# Designing a minibinder for a DUF5615 protein

The target is a bacterial DUF5615 domain-containing protein.

Target sequence: MSQIRLYLDEDIQKQALILALRNSGIDVLTTSEANRISYVDEEQLIWATEQGRVIYSFNRRDFSSLHSQFIAKNRNHAGIILAQQQRYSVGEQMRGILNLMAAKSAEEMINKLEYLGAYIRDK

Starting binder sequence: QQDPESMSDEELIDQVFEVQEHLDDLIDDLDVSSSSLRRALRWARRVTRALEESDNEELRRLAEALAQREENAEVVLEDVIEEEENQ

The predicted pose of the binder on its target:
């Protein structure tokens, strides 16, 4: 079983979060670093899956719709983590991500959609 | 409220997306009550059952997607119940 590796959507641009995740030993890649800012959300999900990376995004509506479409069409993806933009501090997002990664492996995230809020509220 | 088992495929597909959006909103609401979550989950499970019984493979796969949302909502419900008990 492998640790989750992250692919951060373009909307997740806060350098404090990126640095905190990396300082915790998490393998993080951003859409900017991958030079893929111009790609649409479906292409991002496909590419992240090819890289074995779970997408972390604030674009709840688009990625939850893509998740349902992939499942209905029997298409695999490497996993999706969603959060509402501006609802959580950097510290809260860090806590949620660490809790989620403690609960699930990369293999367990295949074809999964998770809400970060469920892992922030966990004690 | 129409029984999910009497809905057409098109009506059920519409219900999947409406239910998912509703559950997603409740999961993100820090002030959500356990009664609201229970009510939404009860409806979601009825829709999921109707999807599982469909002859249409796409609807049966949509049941899996909806079930994953239900699973997430159940985690939140457990936390909300505990918070209410500590008040």
């Amino acid at each position: 079983m492998s640790q989750i590796r992250l692919y951060l959507d373009e909307d997740i641009q806060k350098q404090a979060l990126i640095l905190a995740l990396r300082n915790s030993g998490i393998d993080v890649l951003t859409t900017s670093e991958a030079n893929r800012i111009s790609y649409v959300d479906e292409e991002q999900l496909i590419w992240a899956t090819e890289q074995g990376r779970v997408i972390y995004s604030f674009n709840r509506r688009d990625f939850s719709s893509l998740h349902s479409q992939f499942i209905a069409k029997n298409r695999n993806h490497a996993g999706i983590i969603l959060a509402q933009q501006q609802r959580y501090s950097v510290g809260e997002q860090m806590r949620g991500i660490l809790n989620l990664m403690a609960a699930k492996s990369a293999e367990e995230m295949i074809n999964k959609l998770e809400y970060l809020g469920a892992y922030i509220r966990d004690k | 409220q129409q029984d999910p088992e009497s809905m057409s495929d098109e009506e059920l597909i519409d219900q999947v997306f409406e239910v998912q959006e509703h559950l997603d909103d409740l999961i993100d609401d820090l002030d959500v009550s356990s009664s609201s979550l229970r009510r939404a989950l009860r409806w979601a499970r009825r829709v999921t059952r109707a999807l599982e019984e469909s002859d249409n493979e796409e609807l049966r796969r949509l049941a899996e997607a909806l079930a994953q949302r239900e699973e997430n909502a159940e985690v939140v419900l457990e936390d909300v119940i505990e918070e209410e008990e500590n008040q």

All structures and binding outcomes here are computational predictions, and none comes from an assay.

## Candidate 1

Will Asp24→Phe + Leu62→Phe let the binder engage the target more strongly than the template (the best design so far, initially the starting sequence)?

Prediction: No, less strongly. In the template, Asp24 hydrogen-bonds to target Tyr115, and Leu62 rests against target Ser68 and Ala72. The candidate cannot be placed reliably, so crowding by either new ring is only a guess. Neither mutation is kept.

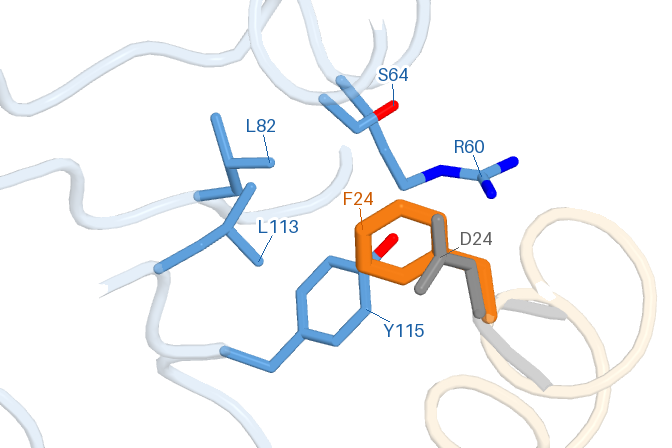
Asp24→Phe overlaid on the template's pose near target Arg60, Ser64 and Tyr115, with the old side chain gray, the new one orange and target residues blue. These views use one predicted model apiece and draw its polar contacts as dashes; some don't hold up in repeat predictions, and the text doesn't count them.

## Candidate 2

Is Asp28→Tyr + Leu30→Asp a neutral change as far as binding goes?

Prediction: No, it's highly detrimental, and no dependable pose emerges. Tyrosine cannot reproduce Asp28's salt bridge with target Arg60, while aspartate removes the nonpolar side chain that loop residue Leu30 lays against target Arg87. Either loss could matter, and the template stays.

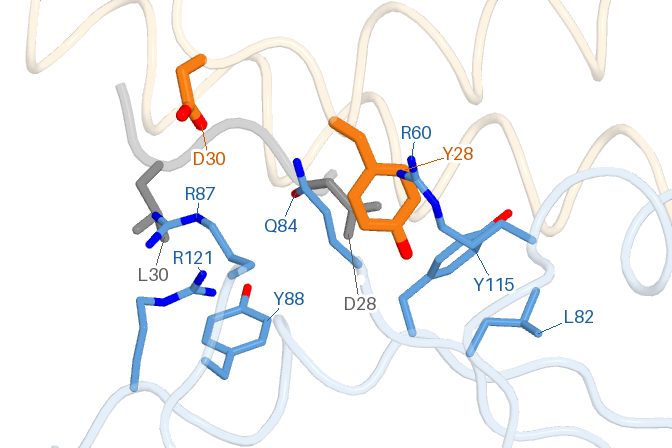
Asp28→Tyr + Leu30→Asp near target Arg60, Gln84 and Arg87.

## Candidate 3

Would the Asp25→Tyr + Asp28→Trp variant be a stronger or a weaker binder?

Prediction: Weaker, it seems, so it is set aside. Both aspartates lie on the binder's first helix and pair with target Arg60. The new pose is uncertain, but uncharged rings plausibly suit this positive patch less well.

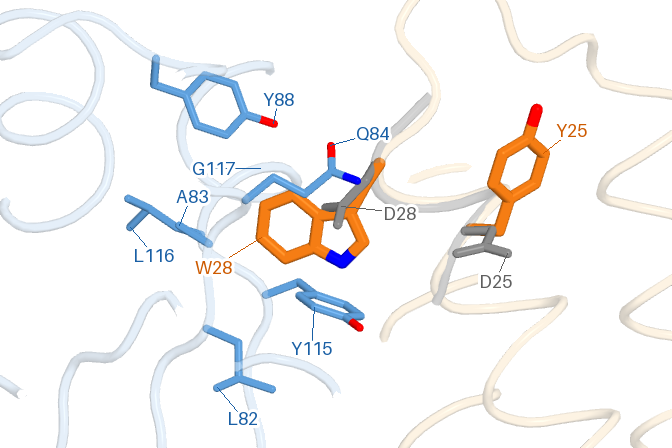
Asp25→Tyr + Asp28→Trp overlaid on the template's pose near target Gln84, Tyr88 and Tyr115.

## Candidate 4

Suppose Asp28→Ser + Asp29→Ala were introduced into the binder. What would happen to its binding?

Prediction: It would probably weaken, and the template is retained. Asp29 only grazes target Arg87 and Arg121, whereas Asp28 bridges to target Arg60. No reliable pose is found. With small and large replacements for Asp28 both faring poorly, lost charge is a plausible cause, though each came with another mutation.

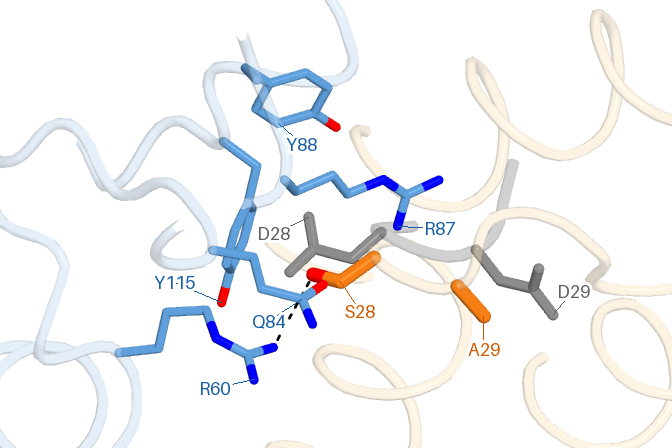
Asp28→Ser + Asp29→Ala near target Arg60, Gln84 and Arg87.

## Candidate 5

Will Phe17→Tyr + Glu58→Ala let the binder engage the target more strongly?

Prediction: No, about as strongly. Tyr17 leans on target Ser68 just as phenylalanine does. On the binder's third helix, Ala58 gives up the salt bridge to target Lys73 and merely brushes target Ala72, suggesting that this bridge is dispensable. The template stays.

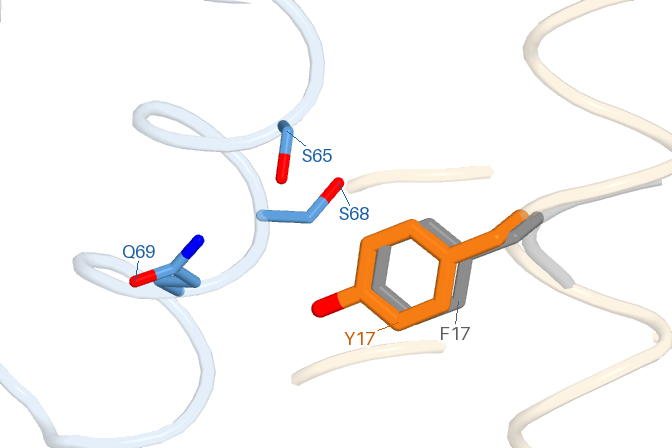
Phe17→Tyr beside target Ser65, Ser68 and Gln69.

## Candidate 6

Is Asp24→Leu + Glu64→Asp neutral for binding?

Prediction: Yes, neutral. Leu24 loses the hydrogen bond to target Tyr115 but still lies against its ring, and its backbone hydrogen-bonds to target Arg60. Binder position 64 has little target contact either way. Position 24 apparently tolerates a medium-sized nonpolar residue, but neither mutation is adopted.

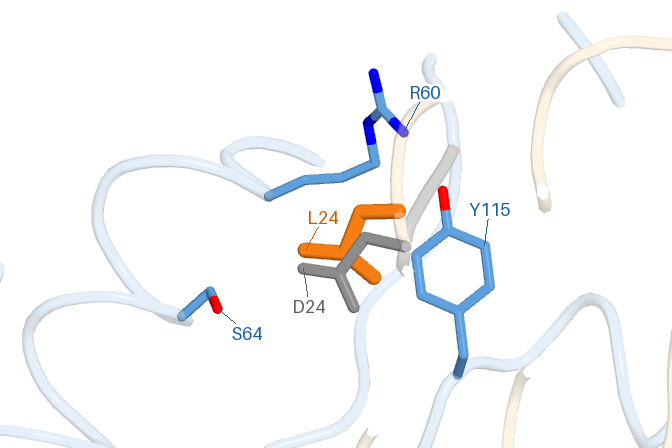
Asp24→Leu among target Arg60, Ser64 and Tyr115.

## Candidate 7

Would the Asn72→His + Val75→Met variant be a stronger or a weaker binder?

Prediction: Much stronger, it seems, and it becomes the template. Asn72 hydrogen-bonds to the backbone of target Leu113. His72 instead hydrogen-bonds to target Glu114 and presses against both Glu114 and Tyr115, offering this strand a flat ring with polar nitrogens. Met75 makes no lasting contact in this model, so histidine is the likelier contributor, though it is not tested alone.

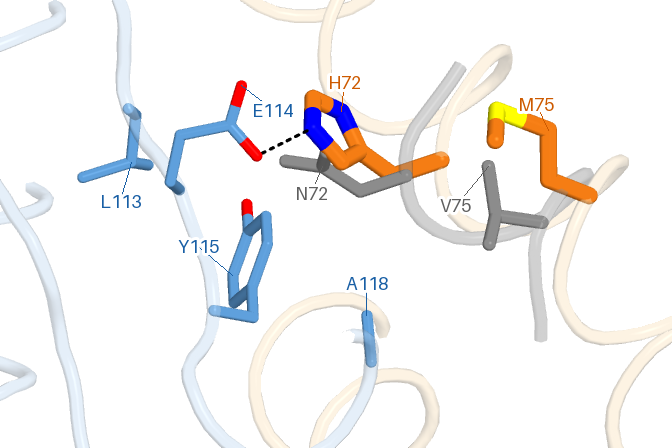
Asn72→His + Val75→Met near target Leu113, Glu114, Tyr115 and Ala118.

## Candidate 8

Suppose Leu30→Pro + Arg69→Val were introduced. What would happen to binding?

Prediction: It would likely improve, and both mutations enter the template. Val69 trades arginine's hydrogen bonds with target Ser64 and Ser68 for nonpolar contact with target Tyr115. Position 30 moves from target Tyr88 to Arg87, and proline may stiffen the loop. Binder Asp24 also exchanges its hydrogen bonds to target Ser64 and Tyr115 for a salt bridge with target Arg60. Any of these changes could contribute.

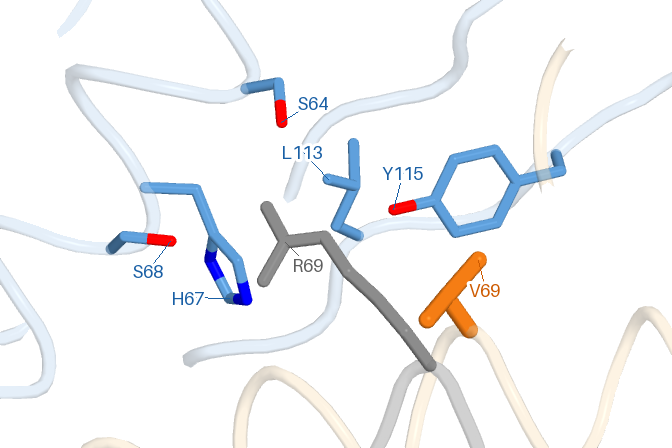
Arg69→Val near target Ser64, Ser68 and Tyr115.

## Candidate 9

Will Asp29→Trp + Pro30→Glu let the binder engage the target more strongly?

Prediction: No, far less strongly, so both are dropped. Glu30 still meets target Arg87, but Trp29 loses the backbone hydrogen bond that Asp29 makes to target Arg121. Binder Ile27 also leaves target Gly117 and Ala118, and binder Met75 loses a contact it has acquired with target Tyr119. The altered loop may seat its surroundings less well.

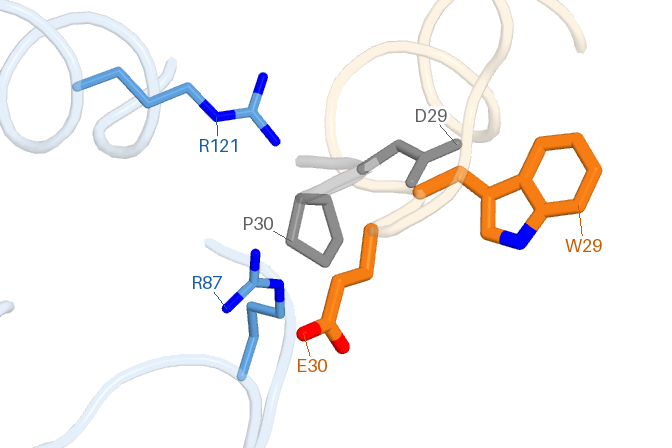
Asp29→Trp + Pro30→Glu beside target Arg87 and Arg121.

## Candidate 10

Is Asp24→Asn + Gln68→Met a neutral change for binding?

Prediction: No, it's strongly detrimental. Gln68's amide hydrogen-bonds to target His67 and the backbone of target Asn111 and Leu113. Methionine forms none of these bonds and settles against target Tyr115. Asn24 swaps the salt bridge with target Arg60 for a hydrogen bond to target Ser64. Since an earlier template tolerates uncharged Leu24, losing glutamine is the likelier cause. The template stays.

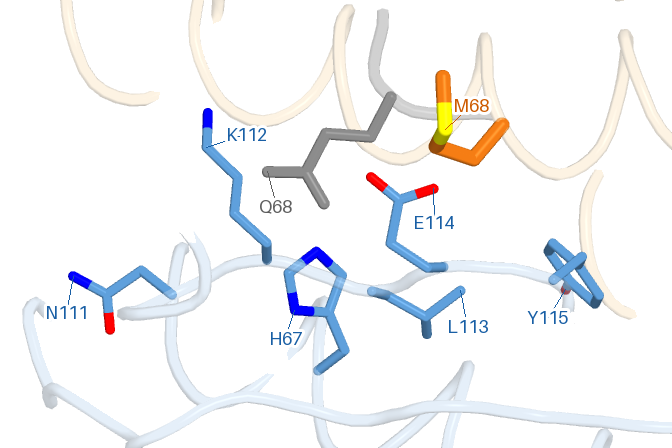
Gln68→Met near target His67, Asn111, Leu113 and Tyr115.

## Candidate 11

Would the Val16→Tyr + His72→Tyr variant be a stronger or a weaker binder?

Prediction: Much weaker, it seems, and it is discarded. Tyr16 gains a hydrogen bond to target Ser68, which valine hardly reaches. Tyr72 lies along target Tyr115, Gly117 and Ala118, but lacks histidine's hydrogen bonds to target Glu114 and the Tyr115 backbone. The binder shifts, and its Asp24 loses contact with target Arg60 and Tyr115. A ring alone may not suffice at 72, although Tyr16 could also drive the shift.

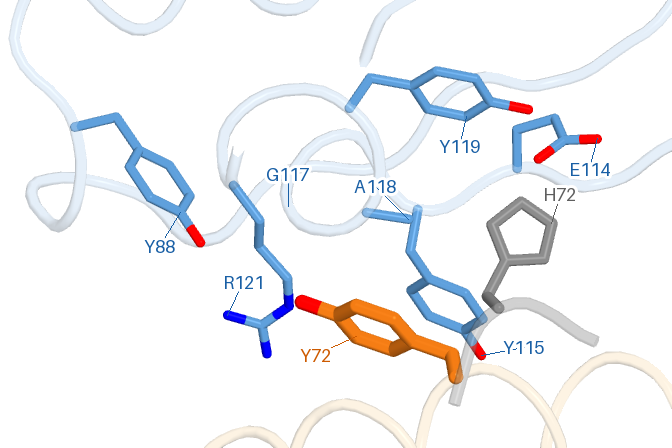
His72→Tyr near target Glu114, Tyr115, Gly117 and Ala118.

## Candidate 12

Suppose Val32→Tyr + Gln68→Asn were introduced. How would binding respond?

Prediction: It would probably weaken sharply, leaving the template in place. Loop position 32 goes from grazing target Arg121 to having no stable contact. Asn68 keeps an amide but is one carbon shorter, and only skims target His67, Leu113 and Tyr115. The hydrogen bonds vanish and the binder shifts, suggesting that reach matters as well as polarity.

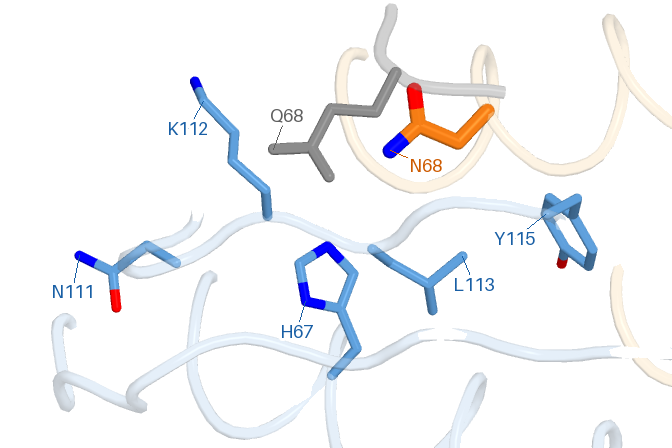
Gln68→Asn near target His67, Asn111 and Leu113.

## Candidate 13

Will Glu21→Leu + Glu58→Asp let the binder engage the target more strongly?

Prediction: Yes, more strongly, and this becomes the template. Leu21 replaces a salt bridge to target Arg61 with nonpolar contact, and binder Phe17 joins it there. Arginine's hydrocarbon stem can favor such neighbors. Asp58 preserves glutamate's contacts with target Ala72 and Lys73, while binder Asp79 gains a salt bridge to target Lys123. The contacts point toward position 21 without isolating it.

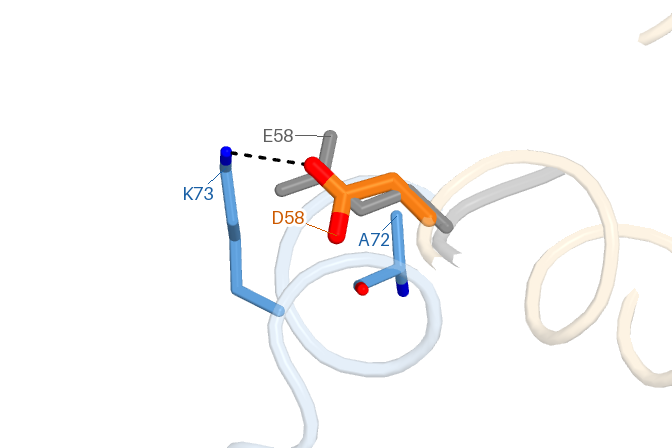
Glu58→Asp beside target Ala72 and Lys73.

## Candidate 14

Is Asp58→Glu + Glu78→Ala neutral as far as binding goes?

Prediction: Yes, neutral, so the template stays. Either acid at 58 pairs with target Lys73, and binder position 78 has no persistent target contact before or after. Restoring glutamate at no evident cost supports Leu21 as the source of the previous gain.

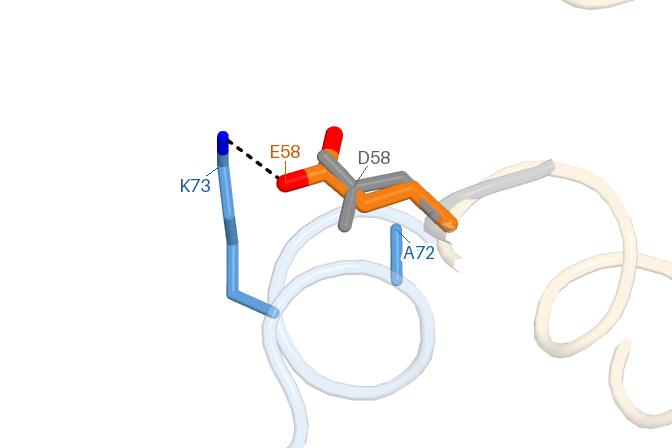
Asp58→Glu beside target Ala72 and Lys73.

## Candidate 15

Would the Gln68→Thr + Val69→Leu variant be a stronger or a weaker binder?

Prediction: Far weaker, it seems, and neither mutation is kept. Threonine is probably too short for Gln68's hydrogen bonds to target His67, Asn111 and Leu113. Leucine may also fit less well than Val69 against target Tyr115. Without a trustworthy pose, both explanations are tentative.

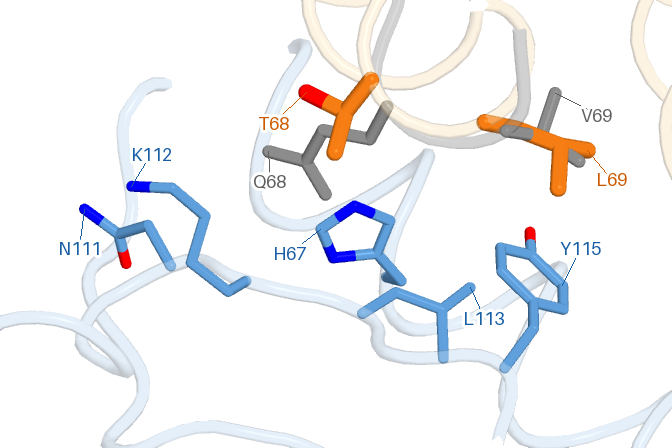
Gln68→Thr + Val69→Leu overlaid on the template's pose near target His67, Asn111, Leu113 and Tyr115.

## Candidate 16

Suppose Arg61→Glu + Val76→Ile were introduced into the binder. What would happen to its binding?

Prediction: It would probably weaken greatly, so the template stands. Binder Arg61 stretches across target Ile71, Ala72 and Asn74 and hydrogen-bonds to the Ala72 backbone. Glutamate cannot donate that bond, and its charge suits the exposed carbonyls at a helix end poorly. Isoleucine adds bulk where Val76 meets target Ala118 and Arg121. The pose is unresolved, and either mutation could be responsible.

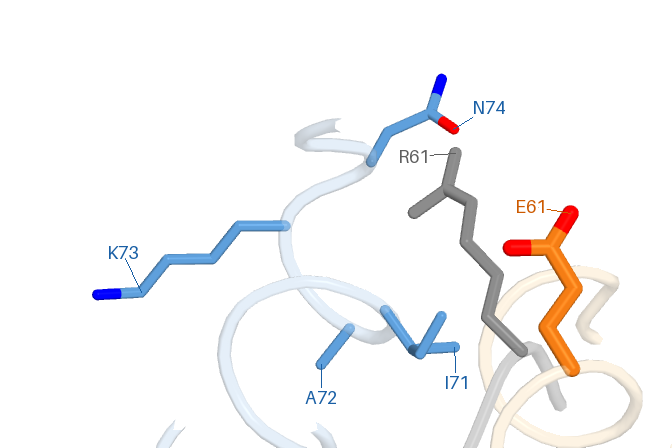
Binder Arg61→Glu near target Ile71, Ala72 and Asn74.

## Candidate 17

Will Val69→Leu + Asp79→Glu let the binder engage the target more strongly?

Prediction: No, much less strongly, and no credible pose is found. Glutamate keeps Asp79's charge but lengthens a side chain already touching target Arg121 and paired with target Lys123. Leu69 again accompanies a large decline, hinting at a poor fit beside target Tyr115. Size alone is an incomplete explanation, since the starting design accommodates arginine there. The template stays.

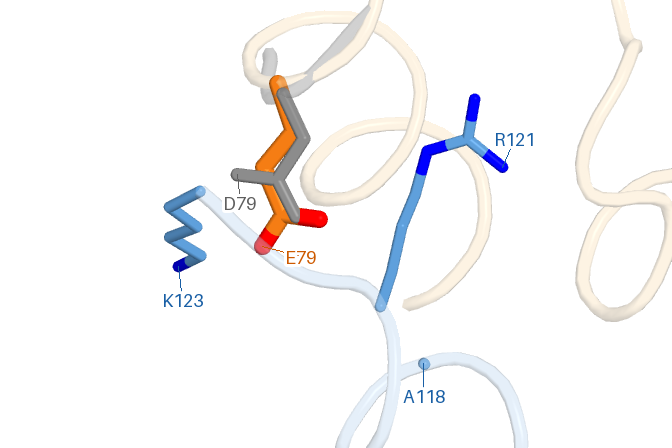
Asp79→Glu overlaid on the template's pose near target Ala118, Arg121 and Lys123.

## Candidate 18

Is Asp29→Gln + Asp58→Trp a neutral change for binding?

Prediction: No, it's very detrimental, and both are dropped. In the template, Asp29's backbone hydrogen-bonds to target Arg121, and Asp58 pairs with target Lys73. Alanine at 58 is tolerated earlier, so tryptophan's bulk or an altered loop seems a likelier cause than the lost salt bridge. The candidate's placement is too uncertain to decide.

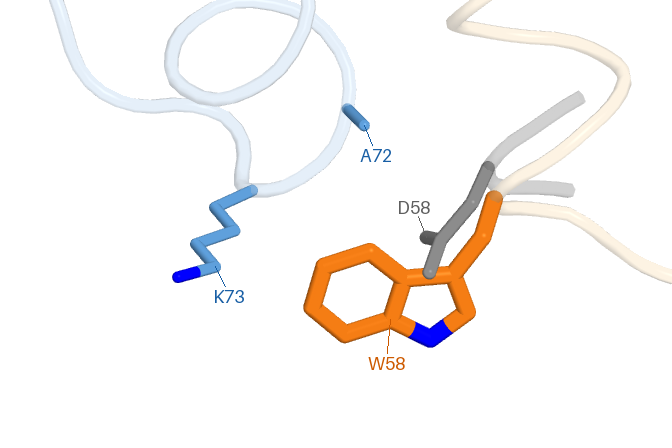
Asp58→Trp beside target Ala72 and Lys73.

## The final design

The best design is candidate 13, carrying Glu21→Leu + Leu30→Pro + Glu58→Asp + Arg69→Val + Asn72→His + Val75→Met. It is predicted to bind far better than the starting design, and its interface is modelled with confidence.

Final binder sequence: QQDPESMSDEELIDQVFEVQLHLDDLIDDPDVSSSSLRRALRWARRVTRALEESDNEDLRRLAEALAQVEEHAEMVLEDVIEEEENQ

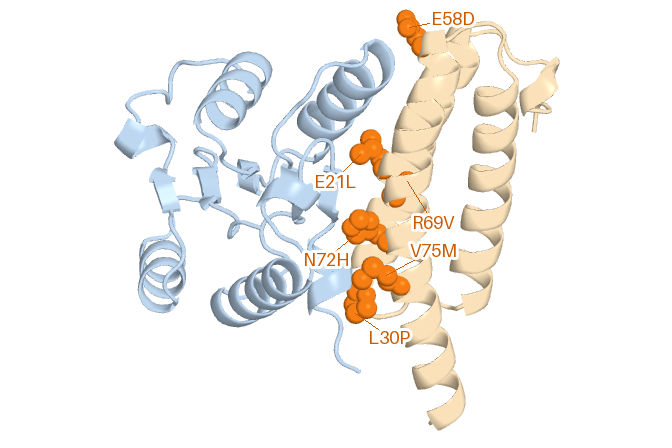
The whole final complex, with the target pale blue, the binder pale orange and side chains that differ from the start as orange spheres.

## What this target wants from a binder

The predictions favor a binder that combines hydrogen bonds with nonpolar contact along the target's Lys112–Tyr115 strand. Binder position 68 appears to need glutamine's length and amide. Position 72 favors histidine, which both covers the strand and hydrogen-bonds to it. Binder Ile27 and Val69 supply nonpolar surface against target Tyr115, while Met75 and Val76 meet target Ala118.

Around this center, the models favor acids near the target's basic residues: binder Asp24 and Asp25 at target Arg60, Asp79 at target Lys123, and Glu83 at target Arg121. Yet not every salt bridge seems necessary. Binder Leu21 suits the target's Arg61, position 24 tolerates leucine, and position 58 accepts alanine or either acid. The binder's own Arg61 is worth keeping against target Ile71 and Ala72, as is the Asp28–Asp29–Pro30 stretch facing target Arg87, Tyr88 and Arg121.

The predictions argue against replacing binder Gln68, Asp28 or Asp29, and against an acid at 30, leucine at 69 or new bulky aromatics at 24, 25, 58, 62 or 72. Because every mutation is made in a pair, these preferences remain inferences, firmest where different candidates agree.